The target is a HicA family toxin from a type II toxin-antitoxin system of Gammaproteobacteria.

Target sequence: MPTILLDQTNASLHTSKAAKRCEEVVKLLEGLGFQVRDGKCPGHKIYTHPGLPDFRSGSFNCEHGKNPQIKLAYISNILRVLSEHDSALRAYLER

Starting binder: QSAEQQQEELQVEFLSKQNDLMNDIIEELEKAGKSKKELKEFAKEAMKIADAYIDGDLQKAMKLYKKIVKKFDAKDLEKFKELLQ

Co-folded model of the target and the binder:
């Protein structure tokens, strides 16, 4: 069950990159145990993970307005982070 | 490998390396006695560079970088310049 969540998140980000809203991305990350906080800049998000000792942090900007979008490159970068820490994420989610 | 795939890989590489450099520069500034407000100001300006780079506006990204180096003194800022080239 927990590792299914990682597979579903990867699939969702891969298939719906251009359609993703910032709020959706935050929820997906939080579901994997990431802690997402606001930066001082409007729309700036910073994410960390207590179960990933080799991961310091990641960042992305949300666009402005109601239900803001997120630029594709930030989604692609998140997918790279998930891939680089795949084993540690699966171990964290199974504990 | 298409041109679109190459562009995406360059953008992802930039974002990953920039994030690591931002953390390194923040650590340098913190050790130099900069306030939390100054550290947050640096992070704010650095993320504007990320958006400019992703938008393909390298002229804007370099202009923002030059503003940062006038205000902050950190060893790893030179590595940041290399990412923009």
């Amino acid at each position: 069950m927990p590792t299914i969540l990682l597979d579903q998140t990867n699939a969702s980000l891969h298939t719906s990159k251009a359609a993703k809203r910032c709020e959706e991305v935050v929820k997906l990350l939080e579901g994997l145990g990431f802690q997402v906080r606001d930066g001082k800049c409007p729309g700036h998000k910073i994410y960390t993970h207590p179960g990933l000792p080799d991961f310091r942090s990641g960042s992305f900007n949300c666009e402005h307005g109601k239900n803001p979008q997120i630029k594709l490159a930030y989604i692609s970068n998140i997918l790279r982070v998930l891939s680089e820490h795949d084993s540690a994420l699966r171990a964290y989610l199974e504990r | 490998q298409s041109a679109e795939q190459q562009q995406e890989e360059l953008q992802v590489e930039f974002l990953s390396k920039q994030n690591d450099l931002m953390n390194d520069i923040i650590e340098e500034l913190e050790k130099a006695g900069k306030s939390k407000k100054e550290l947050k100001e640096f992070a704010k300006e650095a993320m504007k560079i990320a958006d400019a780079y992703i938008d393909g506006d390298l002229q804007k990204a370099m202009k923002l970088y030059k503003k940062i180096v006038k205000k902050f003194d950190a060893k790893d800022l030179e590595k940041f310049k290399e990412l923009l080239q």

All the structures and binding outcomes here are computed predictions, not measurements.

The first mutant is V12A+E13A+I54K. In the binder's first helix, Val12 rests on the target's Ser76, Asn77 and Arg80, and Glu13 grazes Arg80. In the second helix, Ile54 lies against the target's Lys71, Ala73 and Tyr74. Predicted affinity falls sharply, and no reliable bound arrangement emerges. Trimming one hydrophobic contact and putting a positive charge beside Lys71 could both hurt, but their effects can't be separated.

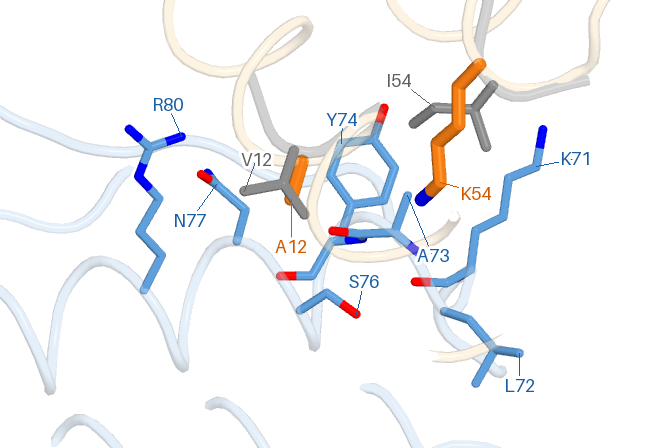
V12A and I54K, laid onto the earlier design's pose near the target's Lys71, Tyr74, Ser76 and Arg80, with old side chains gray, new ones orange and target residues blue. Here and below, any dashes link polar atoms that lie close in one sampled model; the text follows the consensus of the predictions, so the two can differ.

Q18H changes a first-helix glutamine that has no steady contact with the target. This mutant is expected to be a stronger binder and becomes the running best. His18 makes no steady contact either, although the binder's Asp51 now nestles against the target's Lys71. The contacts don't readily explain the gain.

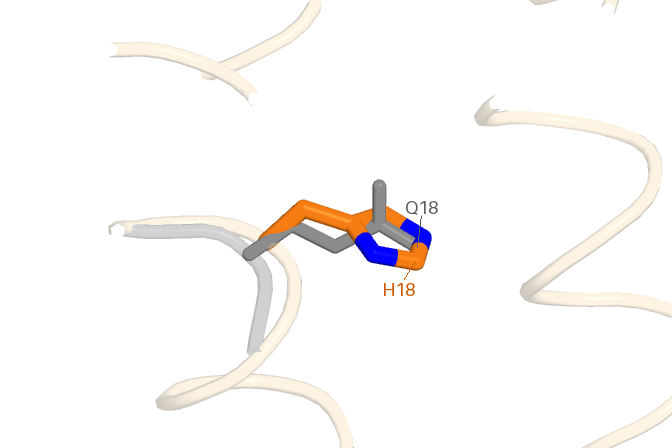
Q18H, with no target residue close enough to be drawn.

V12G removes the binder side chain that sits on the target's Ser76, Asn77 and Arg80. Predicted affinity drops steeply. Gly12 only skims that surface, and the binder's Glu8 loses its hold on Ser76, touching the target's Leu72 instead. Glycine leaves the patch uncovered and tends to destabilize helices, and either effect could account for the loss.

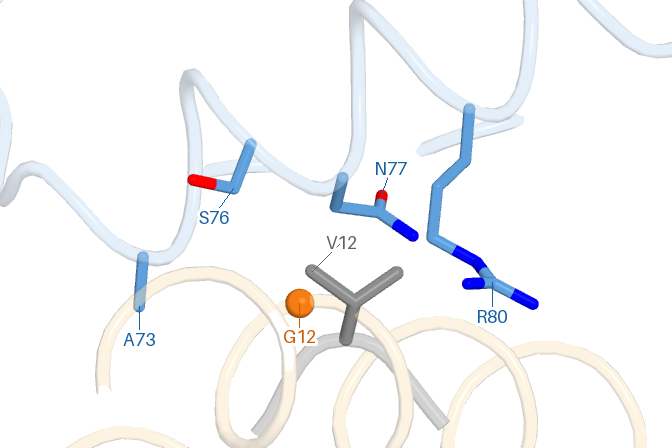
V12G beside the target's Ala73, Ser76, Asn77 and Arg80.

N19S+D20E+D24E alters a polar stretch of the first helix. The binder's Asn19 hydrogen-bonds to the target's Ser59 and the backbone of Ser57, while Asp20 brushes the target's Arg56 and Asp24 forms a salt bridge with it. The result is expected to be a much weaker binder, with no dependable placement on the target. The charges are unchanged, so reach may be the issue: serine is shorter than asparagine, and glutamate is longer than aspartate.

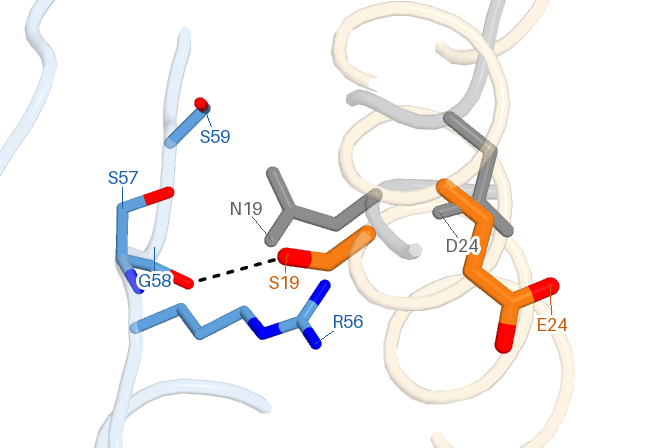
N19S and D24E near the target's Arg56, Ser57 and Ser59.

Q11I replaces a first-helix glutamine that leans on the target's Ala73. Predicted affinity falls. Ile11 hardly reaches Ala73, perhaps because a side chain that branches close to the backbone can't follow the path of a slender, flexible one.

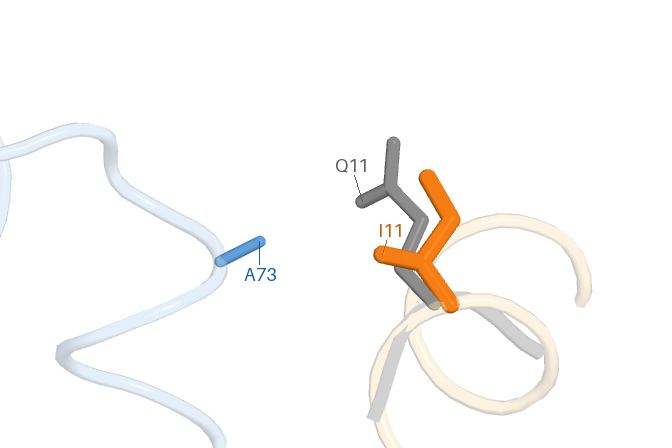
Q11I next to the target's Ala73.

E8D shortens the binder's Glu8, which forms a salt bridge with the target's Lys17 and both touches and hydrogen-bonds to Ser76. A weaker binder is expected. Asp8 keeps the hydrogen bond but loses the salt bridge and the close packing, which suggests that the acid needs glutamate's extra carbon to serve both partners.

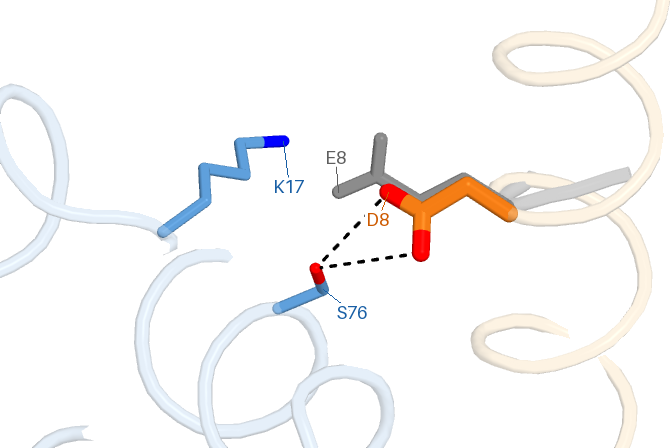
E8D with the target's Lys17 and Ser76.

E13V+L15A+D51N spans both binder helices. Glu13 sits at the fringe of the target's Arg80, and Leu15 covers its Ala73, Tyr74 and Asn77. Asp51 hydrogen-bonds to the target's Asn61 and Tyr74 and presses against Asn61 and Lys71. Predicted affinity plunges, and the complex has no convincing pose. Losing leucine's hydrophobic bulk is a plausible cause, though the other edits may contribute.

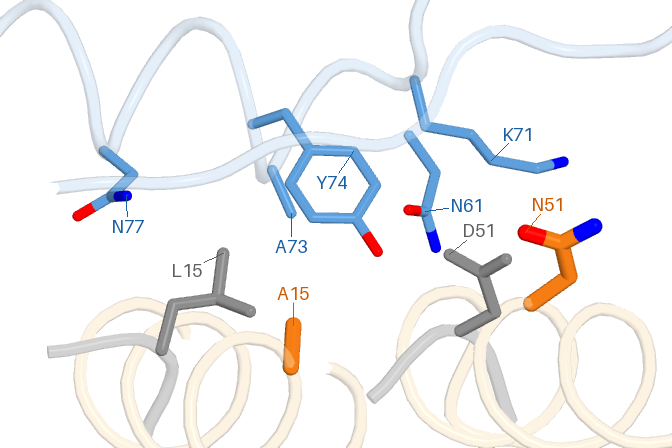
L15A and D51N among the target's Asn61, Lys71, Ala73, Tyr74 and Asn77.

N23L swaps out a first-helix asparagine that hydrogen-bonds to the target's Ser57. Predicted affinity rises, and the edit joins Q18H in the running best. Leu23 lies against the target's Arg56, while the binder's Asn19 gives up its bond to Ser59. Arginine has a hydrocarbon stalk beneath its charged tip, and covering it with a well-fitted leucine may be worth more than the lost hydrogen bonds.

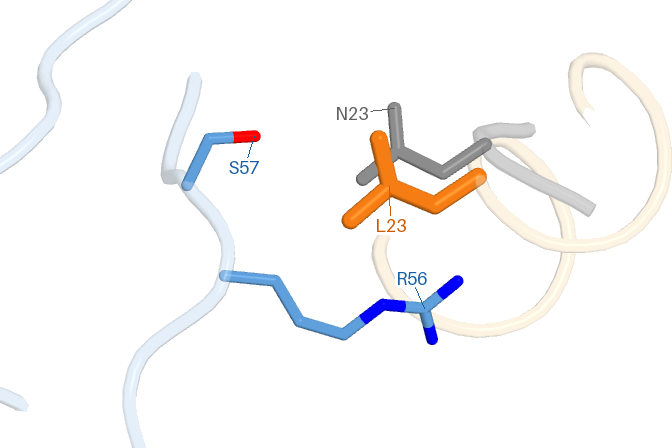
N23L by the target's Arg56 and Ser57.

E41D+A43L+K44Y moves to the second helix. The binder's Glu41 forms a salt bridge with the target's Lys40, Lys44 rests on that same lysine, and Ala43 has no regular partner. Predicted affinity is about the same, so the running best stays. Asp41 preserves the salt bridge, Leu43 reaches the target's His44 and Ile46, and Tyr44 touches its Lys40 and Cys41. The added contacts may be worth little, or the edits may offset one another.

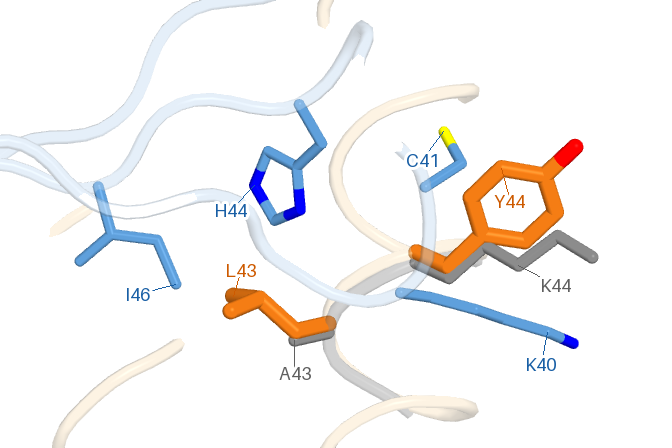
A43L and K44Y facing the target's Lys40, Cys41, His44 and Ile46.

A43M lengthens that same unpartnered binder alanine, with no other edit. Predicted affinity holds roughly level, and the edit is not kept. Met43 reaches the target's His44, and the binder's Asp20 gains a salt bridge with Arg56. As with leucine, filling the space at position 43 seems to offer little.

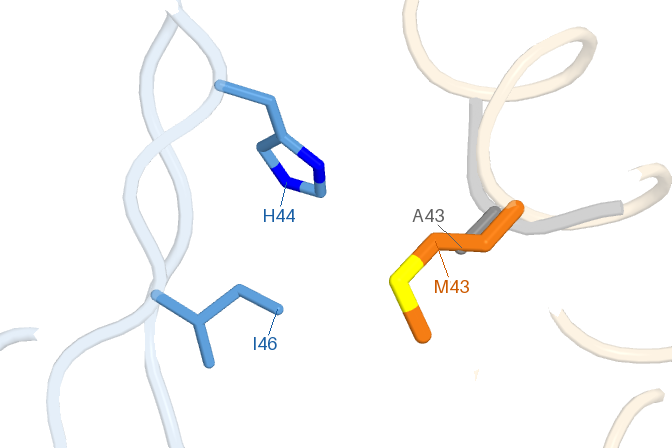
A43M near the target's His44 and Ile46.

K44E+A50M+D51A also reworks the second helix. The binder's Lys44 lies on the target's Lys40, Ala50 just reaches Tyr74, and Asp51 hydrogen-bonds to Asn61 and Tyr74 while touching Asn61 and Lys71. The mutant is expected to be a stronger binder, and all three edits enter the running best.

Glu44 settles against the target's loop from Gly39 to Cys41, hydrogen-bonding to the backbone of Lys40 and Cys41 and to His44. Met50 packs against the target's Phe60 and Tyr74, and Ala51 still touches Asn61. The binder's Met47 trades its contacts with Phe60 and the Asn61 backbone for one with Ile46. Removing a positive charge near the target's Lys40 could help, as could methionine's fit against aromatic rings, but no single edit can claim the gain.

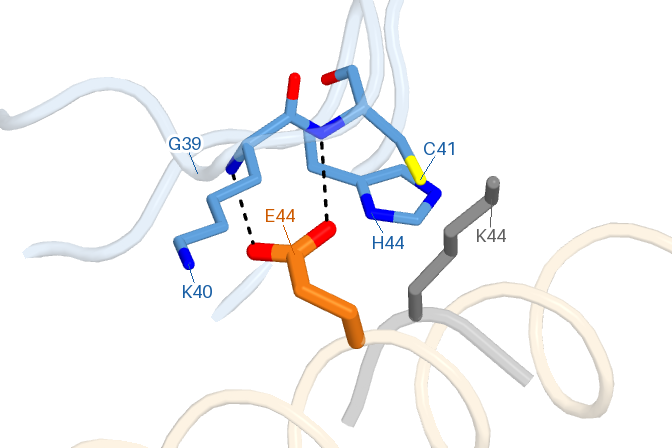
K44E at the target's Gly39, Lys40, Cys41 and His44.

L23I replaces the binder leucine on the target's Arg56 with its isomer. Predicted affinity declines. Ile23 still touches Arg56, and the binder's Asp20 even adds a salt bridge to it, though Met47 slips off the target's Ser59. The contacts give no clear cause, but isoleucine's earlier branch may suit the site or the helix less well.

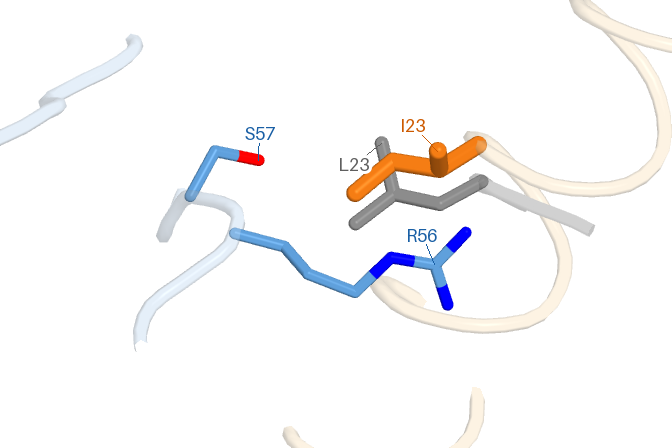
L23I alongside the target's Arg56 and Ser57.

Next comes E8T+S16D+M50W. The binder's Glu8 engages the target's Lys17 and Ser76, Ser16 touches Arg80, and Met50 sits against Phe60 and Tyr74. A far weaker binder is expected, and no trustworthy pose is found. Threonine can't form the salt bridge with Lys17, and tryptophan may be too large for methionine's place, though the damage can't be assigned to any one edit.

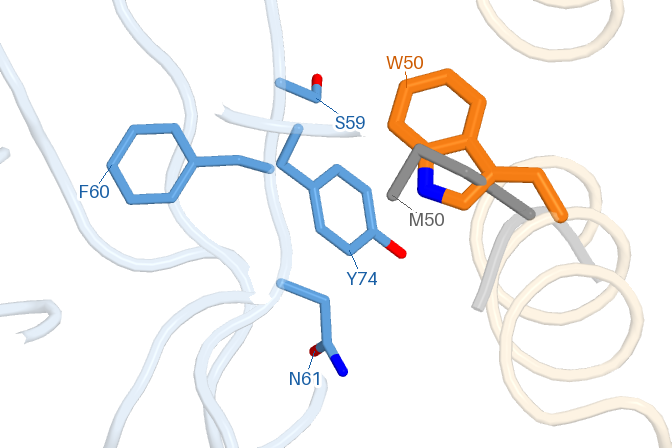
M50W near the target's Ser59, Phe60, Asn61 and Tyr74.

Q11F puts an aromatic ring in place of the binder glutamine that touches the target's Ala73. Predicted affinity falls a long way, leaving no well-defined complex. Taken with Q11I, this suggests that the spot accepts a slim polar side chain more readily than a bulky hydrophobic one.

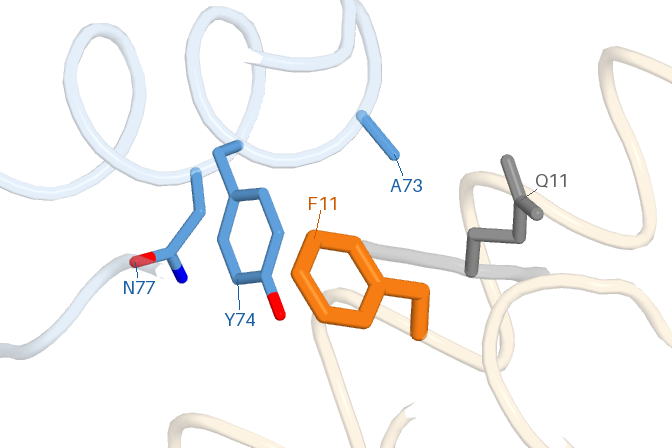
Q11F by the target's Ala73, Tyr74 and Asn77.

L23R brings a positive charge to the spot where the binder's Leu23 meets the target's Arg56. This mutant is expected to be a weaker binder. Arg23 still lies against Arg56, so repulsion between the two is a likely cost. Since uncharged isoleucine also falls short, leucine's shape probably matters as well.

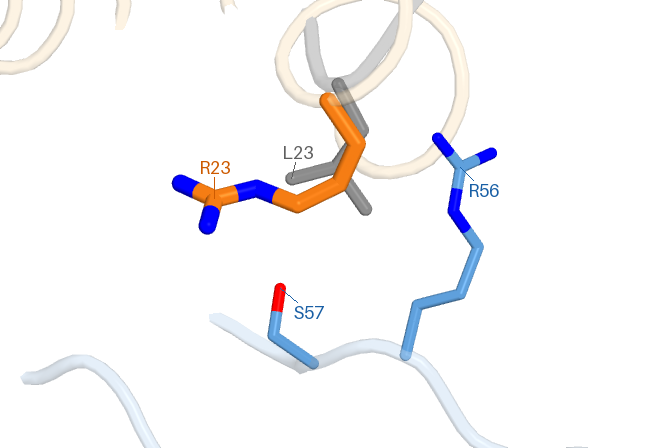
L23R with the target's Arg56 and Ser57.

E44M replaces the binder glutamate that hydrogen-bonds to the target's His44 and to the backbone of its Lys40 and Cys41. Predicted affinity is essentially unchanged, and Glu44 stays. Met44 rests on Lys40 and Cys41 without those bonds, and the binder's Met50 adds a contact with the target's Ser59. The hydrogen bonds therefore seem dispensable, and the earlier gain may owe more to removing the lysine or to A50M and D51A.

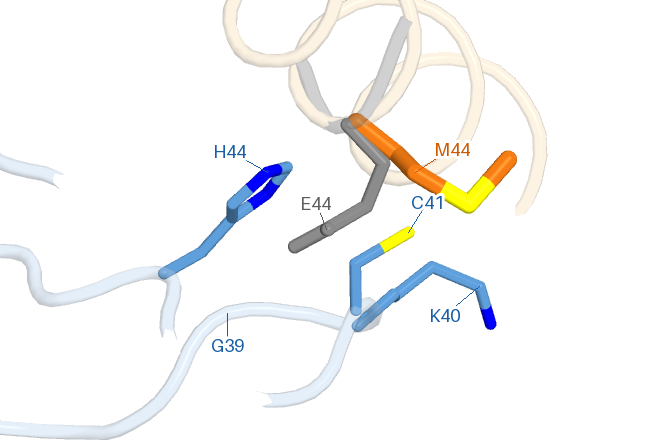
E44M against the target's Gly39, Lys40, Cys41 and His44.

The best design overall carries Q18H+N23L+K44E+A50M+D51A. It is expected to be a much stronger binder than the starting design, and its interface is predicted with confidence.

Final binder: QSAEQQQEELQVEFLSKHNDLMLDIIEELEKAGKSKKELKEFAEEAMKIMAAYIDGDLQKAMKLYKKIVKKFDAKDLEKFKELLQ

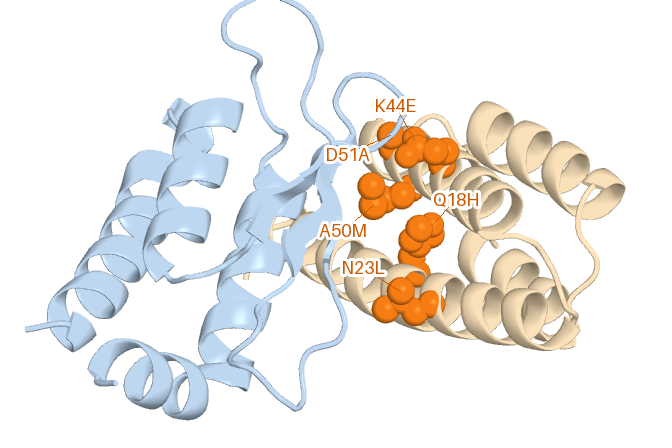
The whole final complex, with the target pale blue, the binder pale orange and the side chains that differ from the start as orange spheres.

The predictions favor a first helix that fits closely against the target's helix from Ala73 to Arg80. That means a full-length glutamate at binder position 8 to reach the target's Lys17, glutamine at 11 and valine at 12. Leu15 and Asn19 also look worth keeping, though they were changed only alongside other residues. Histidine is favored over glutamine at 18, for unclear reasons. The target's Arg56 is best met by leucine at binder position 23, with Asp24 and Glu27 supplying salt bridges.

On the binder's second helix, the favored arrangement has Met47, Met50 and Ile54 covering the target's Ile46, Phe60 and Tyr74, a small Ala51 against its Asn61, and Asp55 paired with its Lys71. Binder position 44 takes glutamate or methionine about equally well, and extra bulk at 43 brings no evident benefit. The predictions argue against shortening the side chains at 8 and 12, putting bulky hydrophobic residues at 11, and using isoleucine or a positive charge at 23.